# Tuning a helical minibinder against alkylmercury lyase

The starting design is a 92-residue minibinder that lays its second helix against alkylmercury lyase from a Leptospiraceae bacterium. The target sequence may be just one domain of that protein.

Target sequence: MARKKNNIFIIFEPTCPNYEATCARVEKVIKELGLRIEPILINREAPDAPAFASHFGSPTVLINGQDIDPVDSDGGCRIYTDAQGKQSGLPSEDLIRSALLALK

Starting design: NHQQQQLLQELLELVEQFEEAAEEGDDDEAFNTLTMIRLQGRPGSKKAWKAFQKVNKKNGYNEKDFAKAFKKSPKAMKKAVKKLKKALKKLA

This is the structural model for those sequences.
Amino acid sequence: MARKKNNIFIIFEPTCPNYEATCARVEKVIKELGLRIEPILINREAPDAPAFASHFGSPTVLINGQDIDPVDSDGGCRIYTDAQGKQSGLPSEDLIRSALLALK
Amino acid sequence: NHQQQQLLQELLELVEQFEEAAEEGDDDEAFNTLTMIRLQGRPGSKKAWKAFQKVNKKNGYNEKDFAKAFKKSPKAMKKAVKKLKKALKKLA
Repeated sequence: MARKKNNIFIIFEPTCPNYEATCARVEKVIKELGLRIEPILINREAPDAPAFASHFGSPTVLINGQDIDPVDSDGGCRIYTDAQGKQSGLPSEDLIRSALLALK
Repeated sequence: NHQQQQLLQELLELVEQFEEAAEEGDDDEAFNTLTMIRLQGRPGSKKAWKAFQKVNKKNGYNEKDFAKAFKKSPKAMKKAVKKLKKALKKLA
């Protein structure tokens, strides 16, 4: 039986201002939940960026390849909308927590 | 076309990275690379996803086979990657 593994990718573009805050939120929740996962940062504008990164906006959090808030997007700087309709340029802590709880 | 050939070459490079990590027993790197291989066949937008599926099916790549193999065993993962590598080399 295959050994269970988990990964977290954070896809970003440096011109979008929210990637550092996104990384901080993800790492905070990882620590809160006792998970032992180091997120892998992918700069979608780097010359060696994988081709798939160009199809995600910034910032995007993928857990085992799955976007925690899937949208039909061509890239760019993302807008996240919380349950109260409040808009932000990064995923809420609650969204990140809900997605990461599935790994426990 | 030229864009499609570049995408296929990048996928072949990821396949070779996976084979190296698996041979070295680096399970974390193998899983990270396998995840990248799967993402290469599933772009984040519906429009790009449809275009990439068409290219991948034409070239013998089946994302579903990787997903199934990934959940079963390291041996099944290696078998699926060898099948993809063989198909990609015919087109490169």

At one end of helix 2, binder Asp28 forms a salt bridge with target Lys5, and binder Phe31 rests against the target's loop residues Lys5, Asn6 and Asn7. Binder Asn32 and Thr35 both hydrogen bond to target Asn7, while also touching the target's Ile40 and Phe9, respectively.

Farther along, the chemistry turns hydrophobic. Binder Met36 and Leu39 sit against target Phe9 and Phe52, with the leucine also reaching target Leu62 and Gly65. Binder Gln40 adds a hydrogen bond to the backbone of target Phe52.

Every structure and every effect described here comes from computation, not from measurement.

## p.Phe31Ser and p.Thr35Asn

One would expect this variant, compared with the starting design, to bind the target far more weakly. It cannot be placed reliably on the target, so only the old contacts offer clues. Serine has little of the surface that binder Phe31 lays on the target loop, and asparagine lacks the methyl group with which Thr35 may meet target Phe9. Either loss could matter, and the starting design stays.

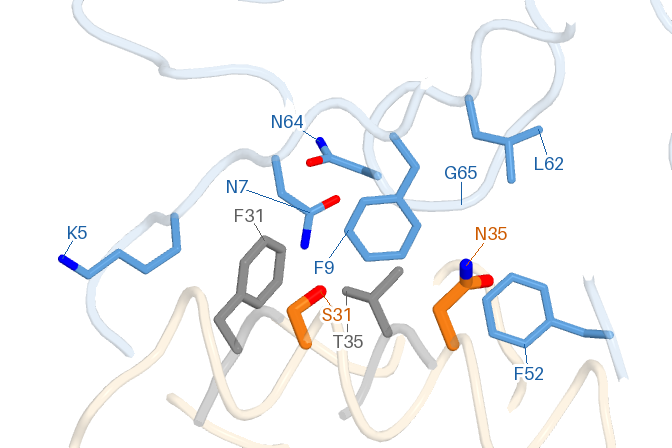
The p.Phe31Ser and p.Thr35Asn swaps near target Lys5, Asn7 and Phe9, with old side chains in gray, new ones in orange and target residues in blue. Here and below, any dashes link polar atoms that lie close in one sampled model; the text counts only contacts that most of the models share.

## p.Phe31Glu and p.Lys72Glu

The predicted effect of this pair on binding is unfavorable. Glutamate at binder position 31 might seem a natural partner for target Lys5, but no dependable arrangement emerges to show a salt bridge. Binder Lys72, on helix 4, has no steady contact to lose, although its charge reversal could still contribute. Neither swap is kept.

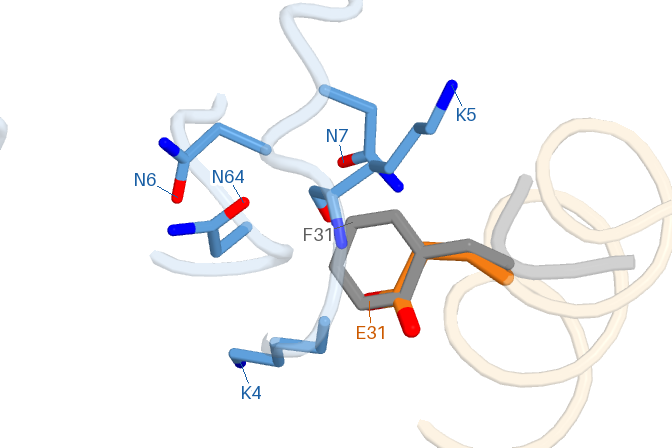
The p.Phe31Glu swap beside target Lys4, Lys5, Asn6 and Asn7.

## p.Glu10Ile and p.Gln40Phe

Swapped into the starting design, these changes are predicted to impair binding severely. The variant's position on the target is uncertain. Binder Glu10 only grazes target Ala51 beforehand, whereas Gln40 hydrogen bonds to the backbone of target Phe52. A phenylalanine side chain cannot make that bond, which is a plausible cause. Both swaps are dropped.

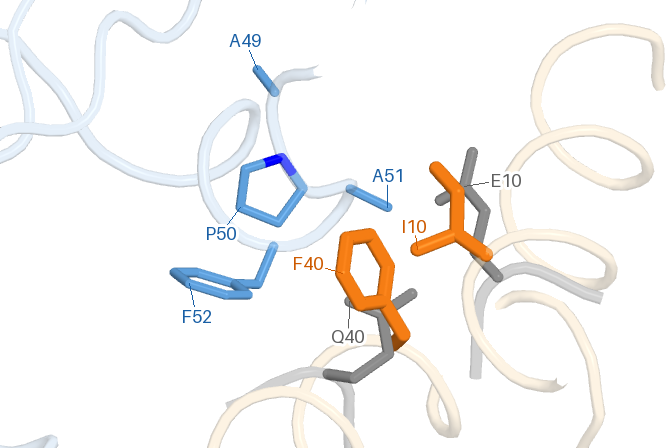
The p.Glu10Ile and p.Gln40Phe swaps near target Pro50, Ala51 and Phe52.

## p.Phe31Val and p.Pro43Leu

This variant is expected to bind much more weakly than the starting design, which remains in place. Valine shortens the binder's reach toward the target's Lys5 loop, while leucine replaces a proline that just brushes target His55. With no trustworthy model of the complex, the loss cannot be assigned to either swap.

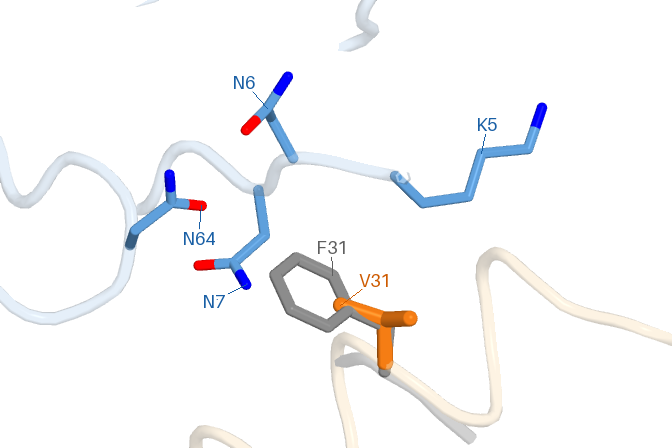
The p.Phe31Val swap beside target Lys5, Asn6, Asn7 and Asn64.

## p.Phe52Tyr, p.Lys64Asp, p.Lys68Gln and p.Lys71Glu

The computed effect of these swaps on binding is favorable, and all are carried forward in the best design so far. Binder position 52 lies on helix 3, position 64 in a loop, and positions 68 and 71 on helix 4. None touches the target steadily before or after, though binder Phe31 gains contact with target Asn64.

The contacts therefore explain little. One possibility is electrostatic: removing three lysines and adding two acids may ease the approach to the target's positively charged Arg3, Lys4 and Lys5.

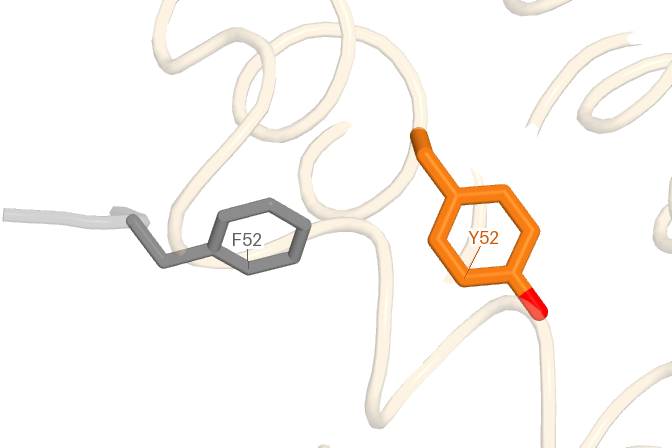
The binder's p.Phe52Tyr swap, with no target residue close enough to draw.

## p.Phe31Val and p.Gln40Glu

Introduced into the best design so far, this pair weakens predicted binding and is set aside. Binder Val31 still touches target Lys5 and makes a backbone hydrogen bond with Asn7, but it gives up the ring's packing against target Asn6, Asn7 and Asn64. Binder Glu40 lies against target Ala51 and Phe52 and hydrogen bonds to their backbone. Extra bonds need not help, since drawing a charged group out of water can cost more than they repay.

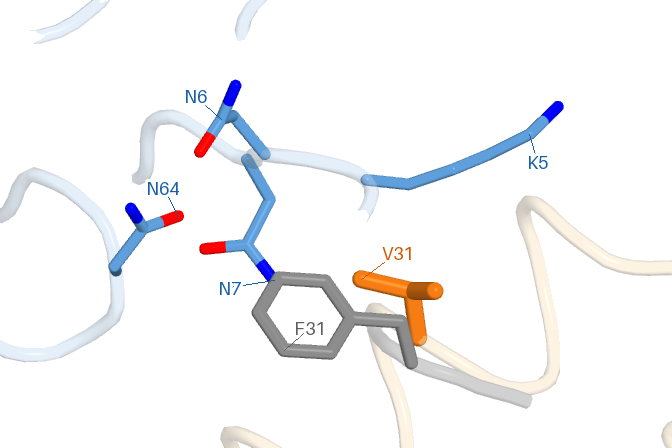
The p.Phe31Val swap with target Lys5, Asn6, Asn7 and Asn64.

## p.Pro43Leu and p.Glu63Asp

One would expect this variant to bind more tightly than the best design so far, and both swaps are kept. Binder Leu43 rests on target His55, as the proline does by this stage, and loop position 63 stays out of steady contact. Elsewhere, binder Glu71 now meets target Lys4 and hydrogen bonds to its backbone. Leucine suits a helix better than proline and may help helix 2 settle, though its share of the gain is not isolated.

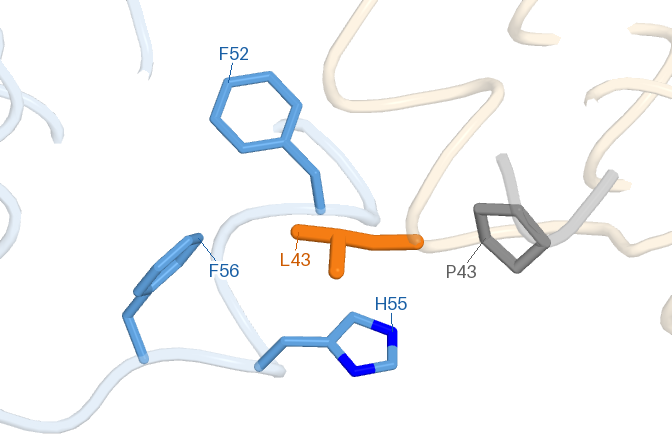
The p.Pro43Leu swap near target Phe52, His55 and Phe56.

## p.Glu10Leu, p.Gln40Lys, p.Ala67Leu and p.Glu71Asp

The modelled effect of this set on binding is strongly unfavorable, so it is discarded. No convincing placement is found. Binder Glu71 lies against target Arg3 and Lys4 beforehand, and the shorter aspartate may not reach as well. Lysine also puts a charge where Gln40 bonds to the target backbone. The leucines replace residues that only skim target Ala51 and Arg3.

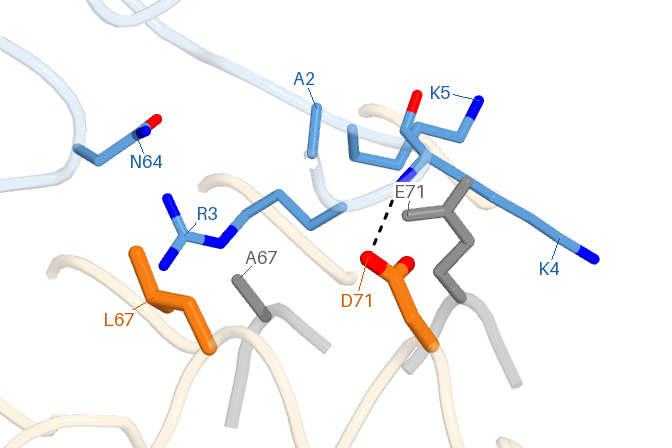
The p.Glu71Asp and p.Ala67Leu swaps near target Arg3, Lys4 and Lys5.

## p.Thr35Gln and p.Leu39Val

Placed in the best design so far, these swaps sharply reduce predicted binding and are not retained. Binder Gln35 keeps the threonine's neighbors but loses its hydrogen bond to target Asn7. Binder Val39 gains target Phe56 but no longer reaches Phe9. New contacts appear elsewhere, with target Pro50, Ala51 and Asn64, yet they apparently cannot make up for losses at the center of the interface.

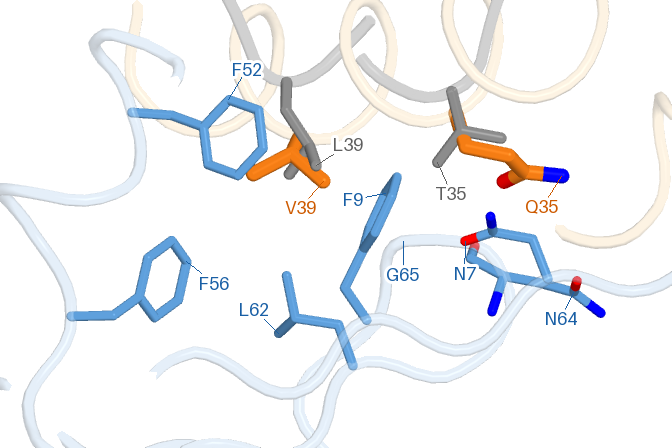
The p.Thr35Gln and p.Leu39Val swaps among target Asn7, Phe9, Phe52 and Phe56.

## p.Met36Ile and p.Leu39Tyr

Far weaker binding is expected of this variant than of the best design so far, which stands. Both original binder residues lie on target Phe9 and Phe52. Isoleucine is branched and less adaptable than methionine, and tyrosine brings bulk and a hydroxyl to a greasy patch. Poor fit is a reasonable guess, but the new geometry is too uncertain to confirm it.

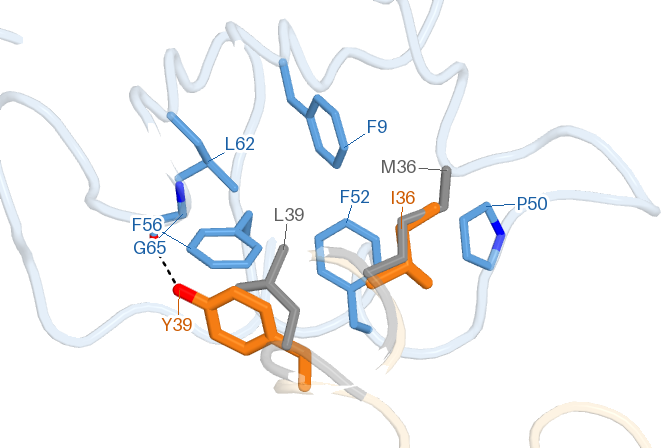
The p.Met36Ile and p.Leu39Tyr swaps near target Phe9, Phe52 and Leu62.

## p.Asp28Trp and p.Leu39Trp

The predicted effect of the two tryptophans on binding is very unfavorable, and neither is kept. The binder finds no well-defined seat. One swap removes the charge that pairs with target Lys5, and the other may overfill the space that leucine occupies between target Phe9, Phe52 and Leu62.

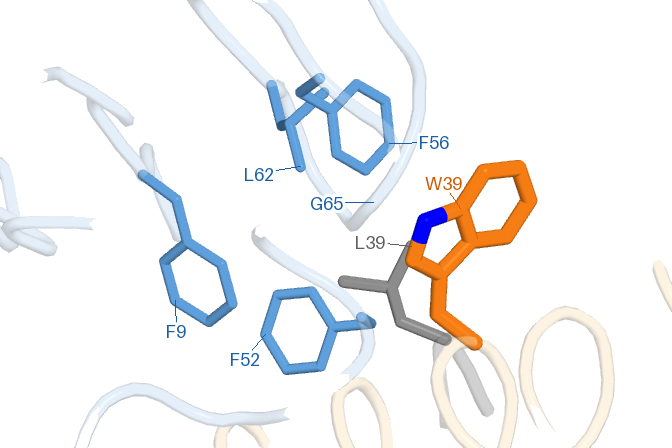
The p.Leu39Trp swap among target Phe9, Phe52, Phe56 and Leu62.

## p.Gln17Arg and p.Phe31Val

Swapped into the best design so far, this pair boosts predicted binding, and both changes go forward. The contacts do not show why: binder position 17, on helix 1, has no steady partner either way, and Val31 keeps only target Lys5 of the ring's neighbors.

Valine appears in two earlier losing variants, one of them with Leu43, which is also present here. Its value seems to depend on the rest of the sequence, so a losing combination does not condemn each member.

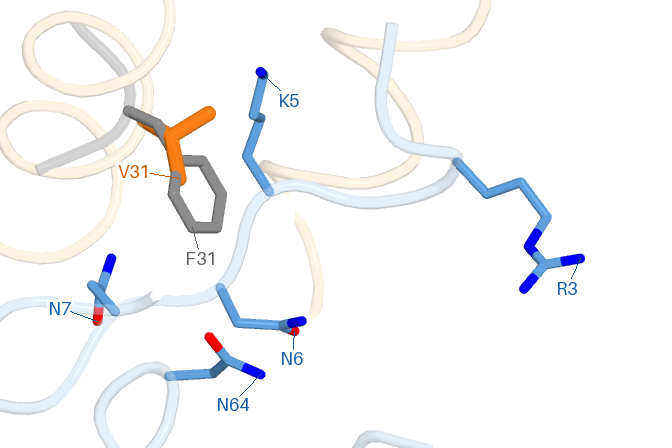
The p.Phe31Val swap near target Arg3, Lys5, Asn6 and Asn7.

## p.Asp27Trp, p.Asn32Thr, p.Arg38Tyr and p.Ala67Gln

One would expect this variant to bind more weakly than the best design so far, and it is dropped. Binder Thr32 touches target Phe9 and Ile40 but lacks the asparagine's hydrogen bond to Asn7. Binder Trp27 loses a faint contact with target Lys5, and Gln67 remains marginal. Binder Tyr38 settles on target Gly65 and hydrogen bonds to Gln66, a gain that seems insufficient to cover the losses.

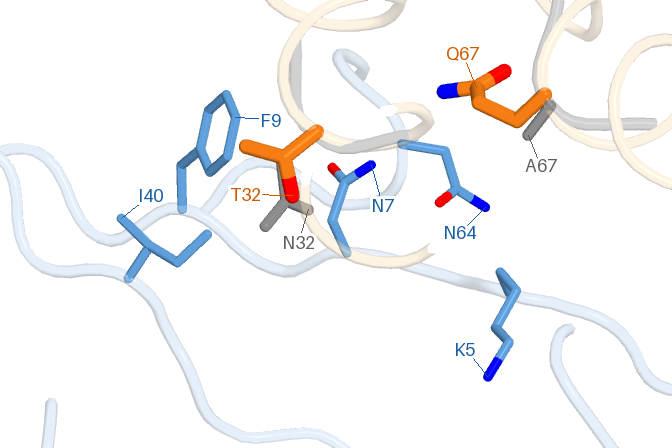
The p.Asn32Thr and p.Ala67Gln swaps near target Asn7, Phe9, Ile40 and Asn64.

## p.Glu10Leu and p.Leu43Ser

The computed effect of this pair on binding is heavily unfavorable, so neither stays. By now, binder Glu10 hydrogen bonds to the backbone of target Ala51, and Leu43 lies against target Phe52, His55 and Phe56. Leucine's side chain cannot hydrogen bond, and small, polar serine would cover little of those rings. Both explanations are tentative because the variant's placement is unresolved.

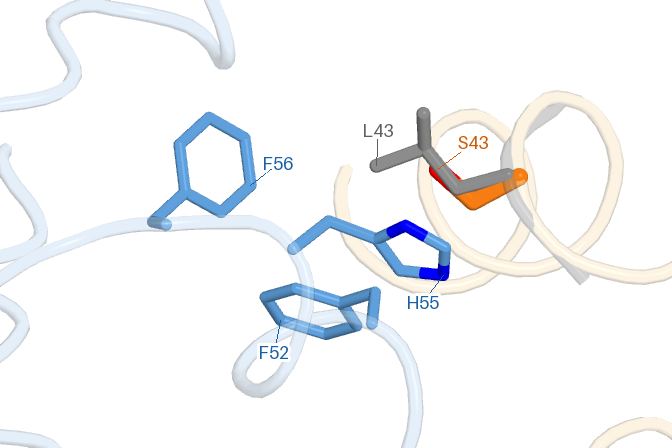
The p.Leu43Ser swap beside target Phe52, His55 and Phe56.

## p.Asp28Glu, p.Asn32Ile, p.Leu43Lys and p.Asp65Gln

Added to the best design so far, these changes greatly impair modelled binding and are rejected. Binder Glu28 loses the salt bridge to target Lys5 despite keeping its charge, a reminder that length matters too. Binder Ile32 touches target Phe9 and Ile40 but forfeits the bond to Asn7, and binder Lys43 loses target Phe52. Binder position 65 has no lasting contact in either form.

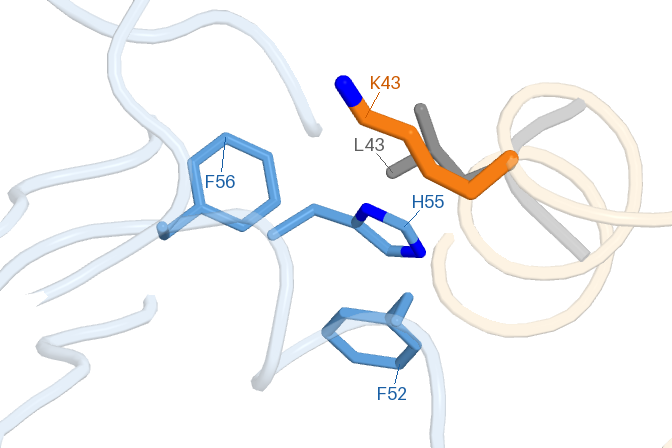
The p.Leu43Lys swap near target Phe52, His55 and Phe56.

## p.Glu10Lys, p.Leu39Ala, p.Gln40Glu and p.Leu43Trp

This variant is expected to bind less tightly than the best design so far and is not adopted. Binder Ala39 retains only target Phe52, and binder Asn32 loses its bond to target Asn7. Meanwhile, binder Trp43 keeps the leucine's aromatic partners, Lys10 shifts its bonding to the backbone of target Pro47 and Ala49, and Glu40 bonds to that of target Ala51 and Phe52. Contacts at the rim probably cannot replace a well-filled center.

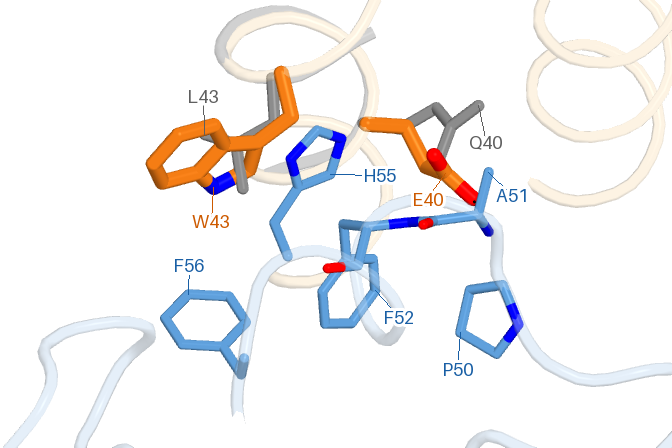
The p.Leu43Trp and p.Gln40Glu swaps near target Ala51, Phe52, His55 and Phe56.

## p.Leu43Lys and p.Asp64Lys

The predicted effect of these lysines on binding is strongly unfavorable, and both are left behind. Contacts do not account for it: binder Lys43 keeps the leucine's partners and adds a backbone hydrogen bond with target His55, while binder position 64 has no steady partner. A charge among the aromatic rings may be costly, or a more positive binder may be repelled by the target's basic loop.

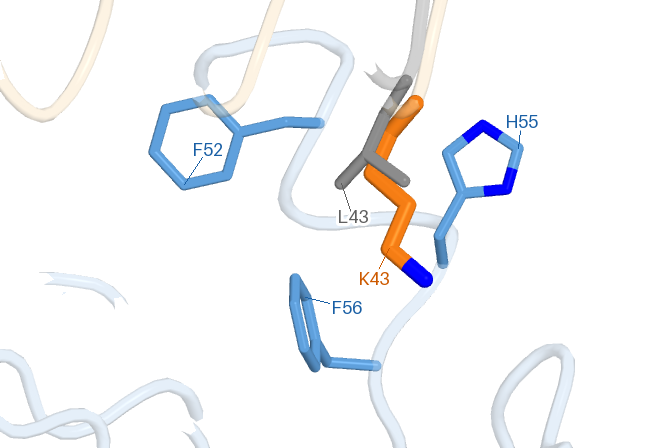
The p.Leu43Lys swap with target Phe52, His55 and Phe56.

## p.Arg42Lys and p.Ala92Gln

Swapped into the best design so far, this pair improves predicted binding and is kept. Neither binder position 42, on helix 2, nor position 92, at the chain's end, holds a steady target contact before or after. The contacts leave this gain unexplained.

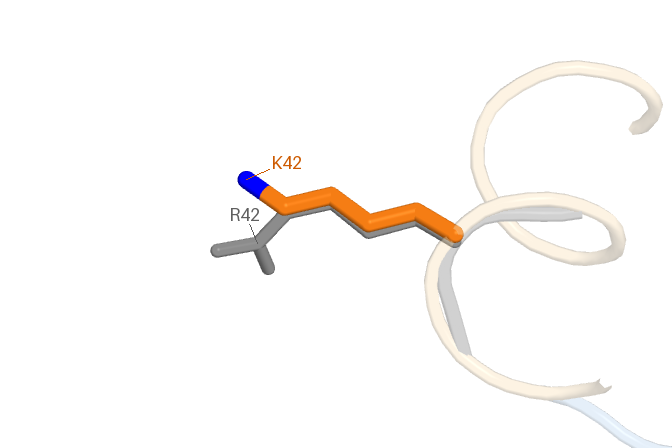
The p.Arg42Lys swap, with no target residue near enough to draw.

## The final design and what the target favors

That last variant is the best overall: NHQQQQLLQELLELVERFEEAAEEGDDDEAVNTLTMIRLQGKLGSKKAWKAYQKVNKKNGYNDDDFAQAFEKSPKAMKKAVKKLKKALKKLQ

It carries p.Gln17Arg, p.Phe31Val, p.Arg42Lys, p.Pro43Leu, p.Phe52Tyr, p.Glu63Asp, p.Lys64Asp, p.Lys68Gln, p.Lys71Glu and p.Ala92Gln. Its interface is modelled with confidence, and it is predicted to bind far better than the starting design.

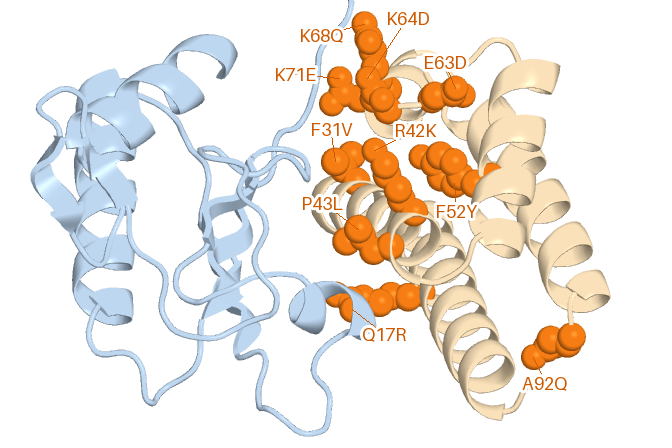
The whole final complex, with the target in pale blue, the binder in pale orange and side chains that differ from the start as orange spheres.

The predictions favor a helix with medium-sized hydrophobic side chains facing the target's aromatic patch: binder Met36 and Leu39 on target Phe9 and Phe52, and binder Leu43 on target His55 and Phe56. Neutral hydrogen bonders accompany them, with binder Asn32 and Thr35 engaging target Asn7 and binder Gln40 engaging the backbone of target Phe52. At the edge, binder Glu10 bonds to the backbone of target Ala51.

They also favor acids facing the target's basic loop. Binder Asp28 pairs with target Lys5, Asp65 pairs with target Lys4, and Glu71 lies along target Arg3 to Lys5, bonding to the backbone. In this setting, valine is enough at binder position 31.

The predictions argue against smaller or aromatic residues at binder position 39, serine or lysine at 43, and swaps that sacrifice the bonds to target Asn7 or the salt bridge to target Lys5. Because every variant combines several swaps, these preferences are inferred from recurring patterns.